# Nanobody variants against a bacterial cAMP-binding domain

This site posed a problem of mixed chemistry. Aliphatic side chains lay among glutamates, lysines and exposed backbone groups, so a binder had to cover nonpolar surface without leaving buried polar atoms unpaired. The target was a cAMP-binding domain from Bacteroidota, belonging to CRP or to a regulatory subunit of cAMP-dependent protein kinases.

Target sequence: MIEIIQKALNVYSPVSLQTAETLAGTAEVRVLNCEDFLEQEQQTIKSEFIVLEGIVRGYILNTEGEDVTVNFYVTGNAVTPAIMRGINNKSVYNVQVISDKASVLVFNNTRMEELMPYSADLQQFGNIVLMMDSMRRMEKEVLLLKENAKGKLDWFRKIYPGLENEIQHYYIASYLGITPTSLSRIRANS

The binder was a nanobody (VHH) of 120 residues.

Starting sequence: QLQLVESGGGLVQPGGSLRLSCEASGFSVSNYTMGWYRQAPGKQRELVAYIVAFGFTDYADSVKGRFTISRDNAKNTVYLQMNSLRPEDTAIYYCAKLLLLDEGVEAEYWGKGTPVTVSS

Folding the sequences together gives this model.
């Protein structure tokens, strides 16, 4: 457990074994099946998540009740931190497994907040996660405003290499803001 | 379709070495926990070693210091380097795609196995 936690955090920023040991007291590995939720829209946010294995998405329901994918999280990724995922400590996203199974490292949010002032390496880890999440959001915002469907798919393939072959394509179409028909057409010409 | 194909087994003298290979298709070994099990005649299948997506490895006590698990992401292949082999290492060796749990691992999918015999 302790070494697994350290290596998972080290994907983003170096963390000591001592810090990982302290975090182990606030963490668990949760095993989930396809379509299971880590968190649902409007629920009180209690946890931070790192995907150890599998594929997770964040999605919302629009005003017509349609499912709109906003993010993907693959092996090694931290789910968007609680501070950026909620309004008034209520989640704005449904966080759902879309691989057959997933193993997810789950941290108690309150306990992490209590540890943060005493751990410079944990603070740096948190800063890097926030920075990378924010940069990805900015890239997507610009992409949606600037690029045509082909440019969007090209960017997706660059950012998520191989993911296109592991998930249902309607998730990708939803994420890129294009129709499934447009996606199918562009993929056929590639 | 997931597929795991083991190779590199055979007959070897005590003290010798073998390198087992496991080529995967249908998924990327870089994104999952991969491992090796073995089953000696008349015994239960036992975990030998595993490697997690971000580089953590763990070994059965009986093989620590003698066996090394590794992977080549470009070839989508997992290896088991077996050194200082002993007669008790005689078994069928299975590559597996594993699920990482809170404590340890659980096999999701097995290869067909490759036999290893260590004898004079």
């Amino acid at each position: 457990m302790i070494e697994i936690i350290q290596k998972a955090l080290n994907v983003y920023s170096p963390v000591s074994l001592q810090t990982a040991e302290t975090l182990a007291g606030t963490a668990e590995v949760r095993v989930l099946n396809c379509e299971d939720f880590l968190e649902q829209e409007q629920q009180t946010i209690k946890s931070e998540f790192i995907v150890l294995e599998g594929i997770v998405r964040g999605y919302i329901l629009n005003t017509e009740g349609e499912d709109v994918t906003v993010n993907f999280y693959v092996t090694g990724n931290a789910v968007t931190p609680a501070i950026m995922r909620g309004i008034n400590n209520k989640s704005v996203y449904n966080v759902q497994v879309i691989s057959d199974k997933a193993s997810v490292l789950v941290f108690n949010n309150t306990r992490m907040e209590e540890l943060m002032p005493y751990s410079a390496d944990l603070q740096q880890f948190g800063n890097i996660v926030l920075m990378m999440d924010s940069m990805r959001r900015m890239e997507k915002e610009v992409l949606l405003l600037k690029e045509n469907a082909k440019g969007k798919l090209d960017w997706f393939r660059k950012i998520y290499p191989g993911l296109e072959n592991e998930i249902q394509h309607y998730y990708i179409a939803s994420y890129l803001g294009i129709t499934p028909t447009s996606l199918s057409r562009i993929r056929a010409n590639s | 379709q997931l597929q795991l194909v083991e190779s590199g087994g055979g007959l070897v003298q005590p003290g010798g070495s073998l390198r087992l290979s496991c080529e995967a298709s249908g998924f990327s070994v870089s994104n999952y926990t991969m491992g090796w099990y073995r089953q000696a005649p008349g015994k239960q299948r036992e975990l030998v070693a595993y490697i997690v997506a971000f580089g953590f490895t763990d070994y059965a006590d009986s093989v620590k210091g003698r066996f090394t698990i590794s992977r080549d992401n470009a070839k989508n292949t997992v290896y088991l380097q077996m050194n200082s082999l002993r007669p008790e290492d005689t078994a069928i060796y299975y590559c597996a795609k594993l699920l990482l749990l809170d404590e340890g691992v659980e096999a999701e999918y097995w290869g067909k196995g490759t036999p290893v015999t260590v004898s004079s």

Every structure and binding outcome here was predicted computationally, and none was measured. Residues were numbered sequentially along each chain, not by an antibody scheme. Each design was built on the current lead, initially the starting sequence, and ranked against it.

## 1. T33R

Thr33 in the binder's CDR1 hydrogen-bonded to target Glu53 through both backbone and side chain. With arginine there, predicted affinity fell sharply, and the starting sequence remained the lead. The complex could not be modelled reliably. Although arginine can pair with glutamate, it was probably too long for a position held so close to the target.

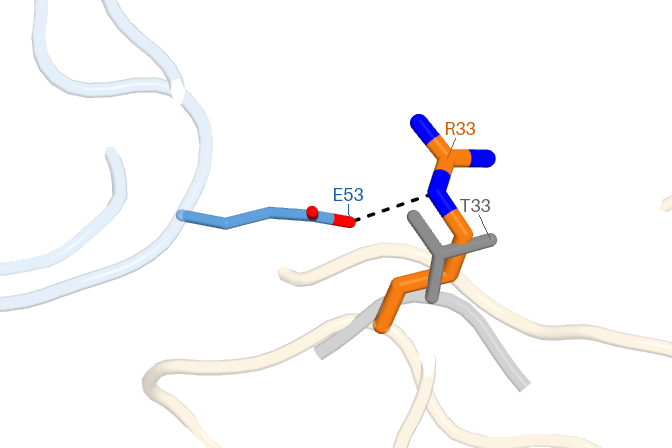
T33R beside target Glu53, with the old side chain in gray, the new one in orange and target residues in blue. Only one of the repeated predictions is pictured each time, with dashes for its possible hydrogen bonds; the text follows the consensus of the predictions, so the two can differ.

## 2. N31R

Asn31 in CDR1 rested against target Thr75 and made a backbone hydrogen bond to it. The modelled interface improved, and N31R was carried forward. Arg31 kept the backbone bond, added a hydrogen bond to the backbone of target Pro161 and formed a salt bridge with target Glu166. Binder Tyr32 lost its hydrogen bond to that glutamate, a cost that arginine's reach and charge apparently outweighed.

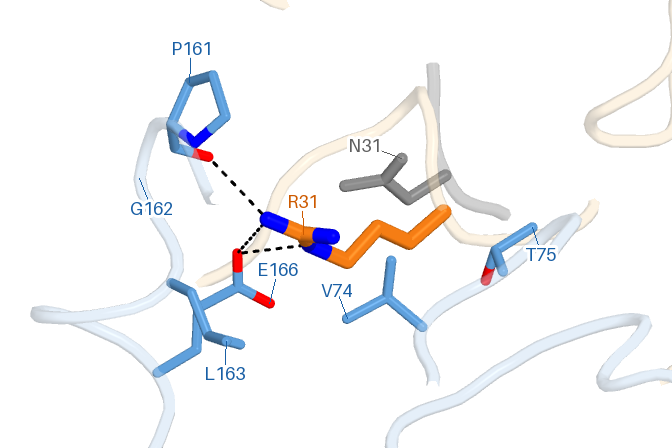
N31R with target Thr75, Pro161 and Glu166.

## 3. Y32R

In the current lead, Tyr32 of CDR1 lay against target Gly54. The arginine variant underperformed badly in silico and was dropped. It gave no dependable binding geometry, so the cause was uncertain, but a flexible, charged chain may be a poor substitute for a flat ring over glycine.

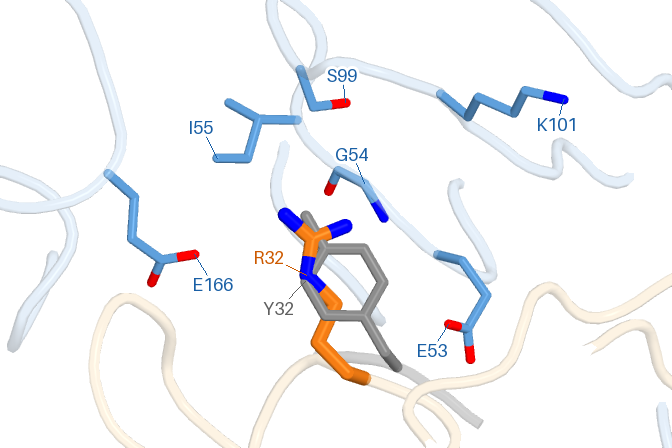
Y32R with target Glu53, Gly54, Ile55 and Glu166.

## 4. F54I

Phe54 in CDR2 spread across target Lys7, Ala8, Val11, Leu52, Thr75 and Gly76. The isoleucine design was predicted to bind better and became the current lead. Ile54 touched only Lys7 and Ala8 on the target's N-terminal helix. The contacts alone did not explain the gain, though a smaller side chain may have fitted with less crowding.

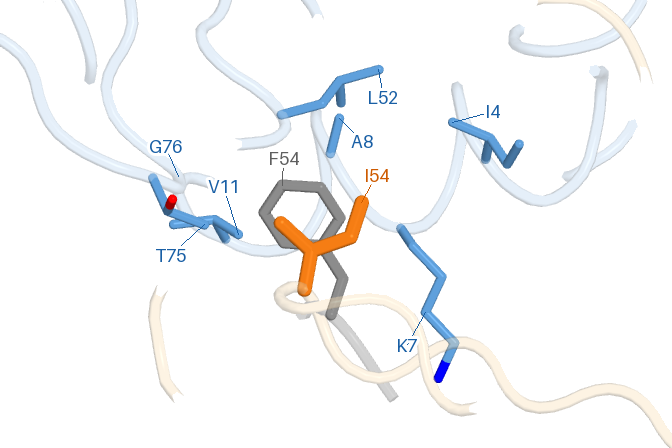
F54I with target Lys7, Ala8, Val11, Leu52 and Thr75.

## 5. V29I

The binder's Val29, in CDR1, made no consistent contact with the target. Predicted affinity was essentially unchanged by isoleucine, and valine stayed. Ile29 did not engage the target either, so its extra carbon presumably had nothing to act on.

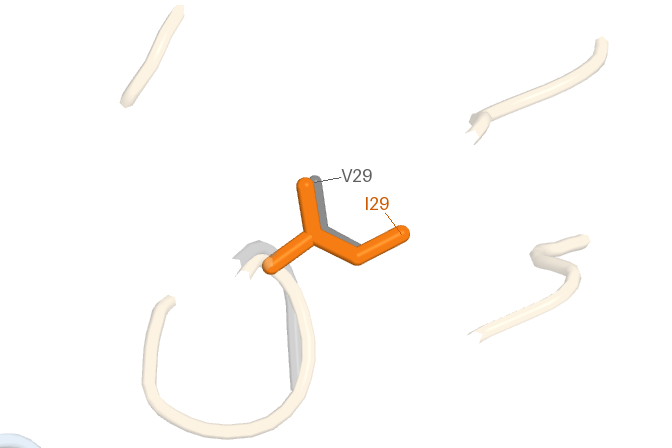
V29I in the binder, with no target residue near enough to draw.

## 6. L99D

Leu99 in CDR3 sat against target Val31 and Lys101. The modelled interface deteriorated severely with aspartate, and leucine was retained. Asp99 formed a salt bridge with target Lys101 but lost the valine contact, while binder Phe56 gained a contact with target Ile4. The ion pair probably could not repay the lost nonpolar packing and the cost of stripping water from a carboxylate.

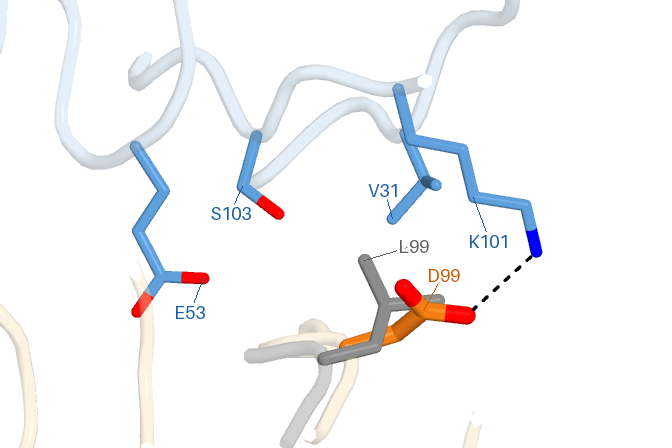
L99D with target Val31, Glu53, Lys101 and Ser103.

## 7. L101Q and D102L

In CDR3, Leu101 grazed target Val29 and Val31, while Asp102 leaned on target Val29 and hydrogen-bonded to its backbone. Together the mutations were expected to reduce affinity greatly, and neither was kept. No trustworthy model of the complex emerged. Leucine at 102 could not have made a side-chain hydrogen bond, but the effects of the two mutations could not be separated.

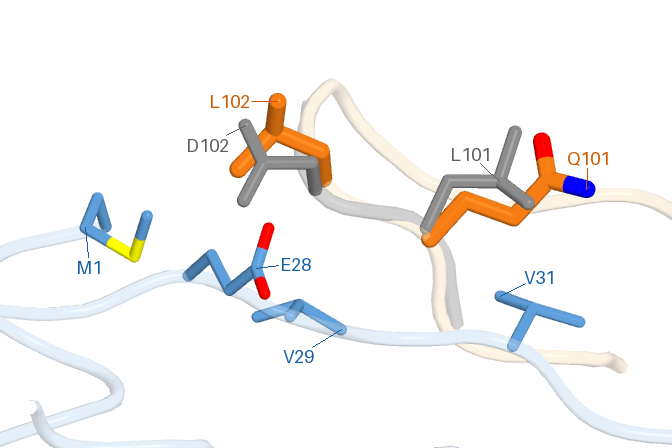
L101Q and D102L with target Met1, Glu28, Val29 and Val31.

## 8. R31S

Binder Arg31 hydrogen-bonded to target Gly54, Thr75 and Pro161, touched Ile55 and paired with Glu166. The serine design was predicted to bind worse, so arginine stayed. Ser31 only brushed the target, and elsewhere the contact of binder Tyr32 with target Gly54 and the backbone bond of binder Leu100 to target Glu53 disappeared. Losing the salt bridge and its neighbouring bonds may have loosened the wider interface.

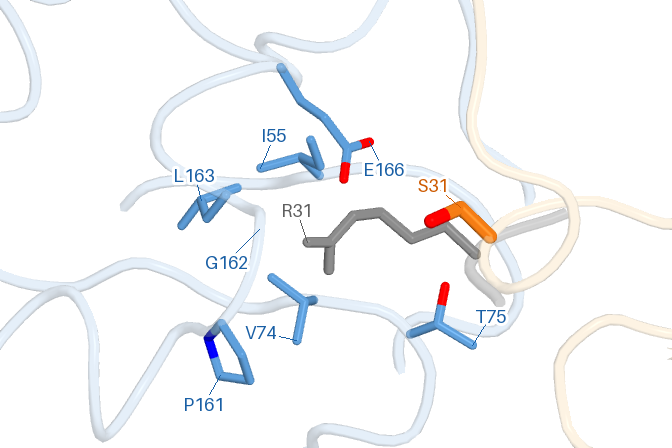
R31S with target Ile55, Thr75, Pro161 and Glu166.

## 9. L101F

Binder Leu101 made only glancing contact with target Val29 and Val31. Phenylalanine performed about equally in silico and was not adopted. Phe101 settled onto target Val31, and some packing appeared elsewhere, but binder Leu99 lost that same valine and binder Leu100 lost its backbone bond to target Glu53. The gains and losses may have cancelled.

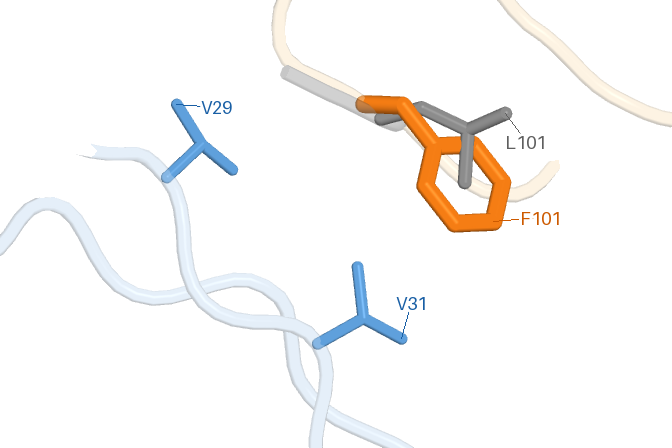
L101F with target Val29 and Val31.

## 10. D102Q

Binder Asp102 touched target Val29 and hydrogen-bonded to its backbone. Predicted affinity rose with glutamine, and this design became the current lead. Gln102 preserved both interactions and also reached target Met1 and Glu28. A longer, neutral amide plausibly suited the neighbourhood of that glutamate better than another negative charge did.

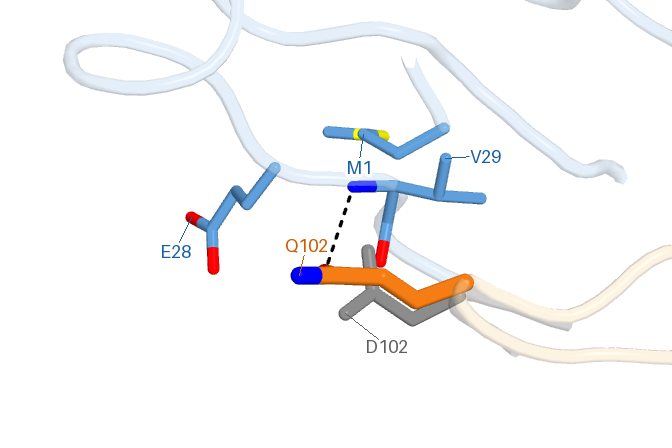
D102Q with target Met1, Glu28 and Val29.

## 11. R31N

In the current lead, Arg31 touched target Ile55, hydrogen-bonded to Thr75 and Pro161, and formed its salt bridge with Glu166. On the return to asparagine, predicted affinity fell steeply, and the lead was unchanged. Asn31 held only the backbone bond to target Thr75. As in design 2, the comparison suggested that arginine's length and charge mattered.

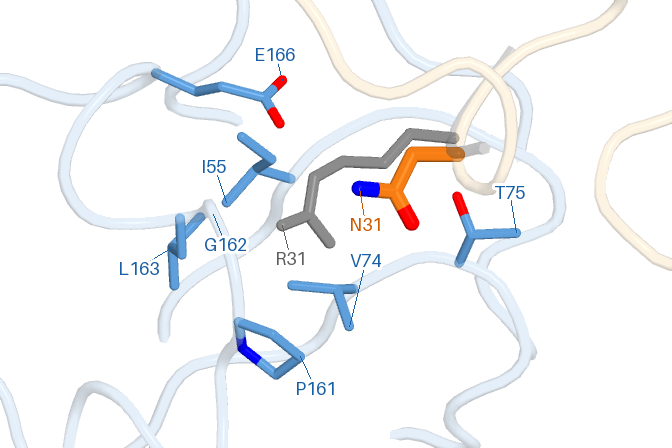
R31N with target Ile55, Thr75, Pro161 and Glu166.

## 12. R31Y

This mutation again replaced binder Arg31, the partner of target Ile55, Thr75, Pro161 and Glu166. The design underperformed the current lead in silico and was set aside. Tyr31 was nonetheless well engaged, hydrogen-bonding to target Gly54, Thr75 and Pro161 and lying against Val74, Leu163 and Glu166. Like serine and asparagine, it lacked the salt bridge, which broad packing apparently could not replace.

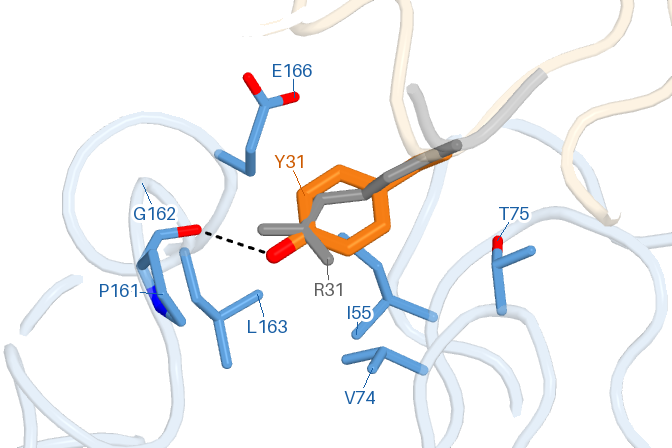
R31Y with target Val74, Thr75, Pro161, Leu163 and Glu166.

## 13. Y32H

Binder Tyr32 still rested on target Gly54. Histidine was expected to reduce affinity by a large margin and was not kept. His32 merely skimmed target Glu53, and binder Arg31 lost contact with target Ile55. A smaller, more polar ring seemed unable to fill the place of tyrosine.

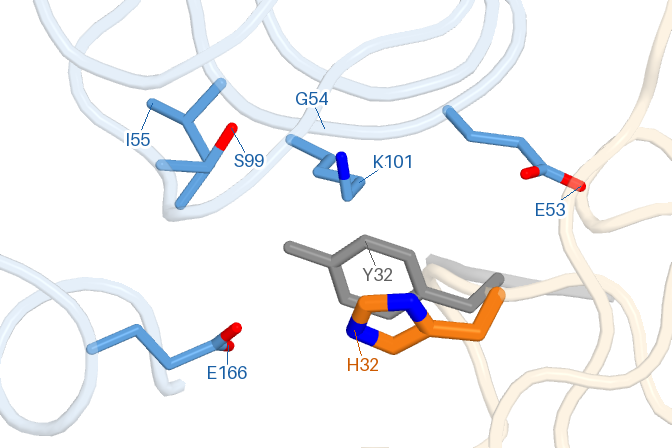
Y32H with target Glu53, Gly54 and Ile55.

## 14. Y32G

Glycine removed the side chain of binder Tyr32, which lay over target Gly54. The modelled interface deteriorated markedly, and tyrosine remained. Gly32 had only a faint contact with target Glu53. Tyrosine's modest footprint hardly explained such large losses with arginine, histidine and glycine alike, so it may also have supported the shape of CDR1.

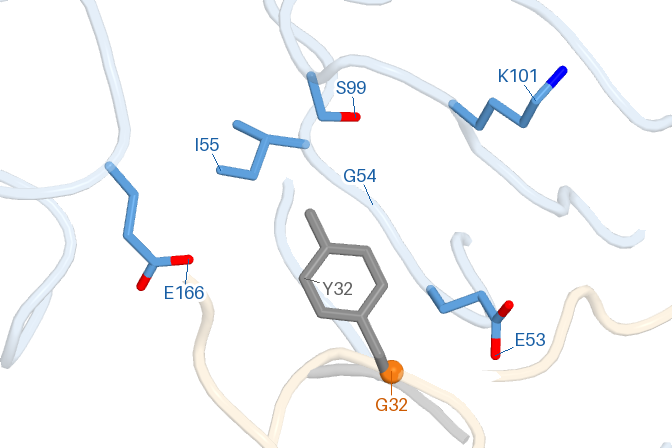
Y32G with target Glu53, Gly54 and Ile55.

## 15. V52L and F56L

In CDR2, Val52 scarcely reached target Glu53, and Phe56 lay on target Glu3, Ile4 and Lys7. The double mutant outperformed the current lead in silico and replaced it. Binder Leu52 now met target Ile4, and Leu56 kept the helix contacts of the phenylalanine. Binder Arg31 gained a backbone bond with target Gly54 and contact with Leu163, while binder Ile54, Leu100 and Gln102 each shed some packing. The leucines may have fitted the helix more evenly, but neither could be credited alone.

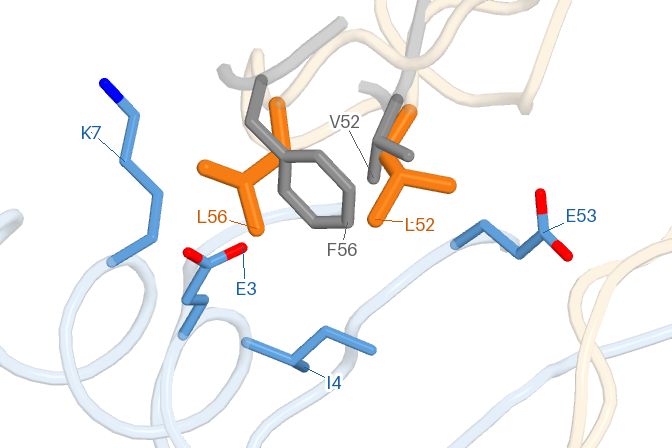
V52L and F56L with target Glu3, Ile4, Lys7 and Glu53.

## The final design and what the predictions favored

Design 15 ranked highest in the series. It carried N31R, V52L, F54I, F56L and D102Q, had a confidently modelled interface, and was predicted to bind far better than the starting nanobody.

Final sequence: QLQLVESGGGLVQPGGSLRLSCEASGFSVSRYTMGWYRQAPGKQRELVAYILAIGLTDYADSVKGRFTISRDNAKNTVYLQMNSLRPEDTAIYYCAKLLLLQEGVEAEYWGKGTPVTVSS

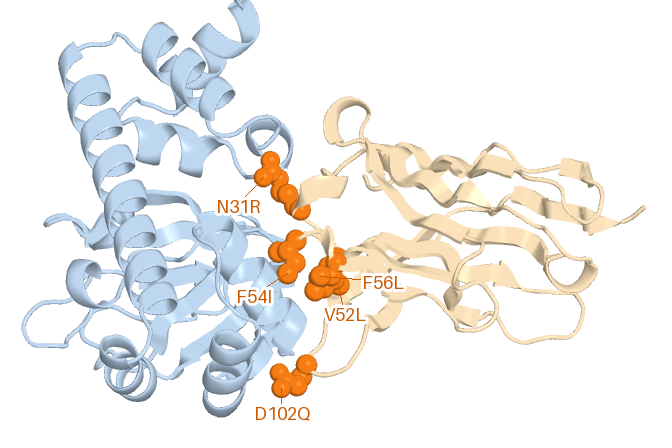
The whole final complex, with the target in pale blue, the binder in pale orange and the side chains that differ from the start as orange spheres.

In CDR1, the predictions favored a long, positive side chain at 31, able to reach target Glu166 and the Pro161 backbone. They also favored tyrosine at 32 over target Gly54, and a small hydrogen-bonding threonine at 33 against target Glu53. In CDR2, they favored medium-sized aliphatic residues along the target's N-terminal helix: isoleucine at 54 and, tested only as a pair, leucines at 52 and 56.

In CDR3, the preferred residues were a nonpolar leucine at 99, against target Val31 and Lys101, and a neutral glutamine at 102, bonded to the backbone of target Val29. Binder Leu100 made backbone hydrogen bonds to target Glu53 and Ser103 but was never varied. The hydrophobic swaps at binder positions 29 and 101 made little difference.

The predictions argued against removing the charge at binder position 31, replacing Tyr32, or placing a charge at 33 or 99 merely because an opposite one lay nearby. Nor did they reward contact for its own sake, since the phenylalanine at 54 touched more of the target than the isoleucine that outranked it.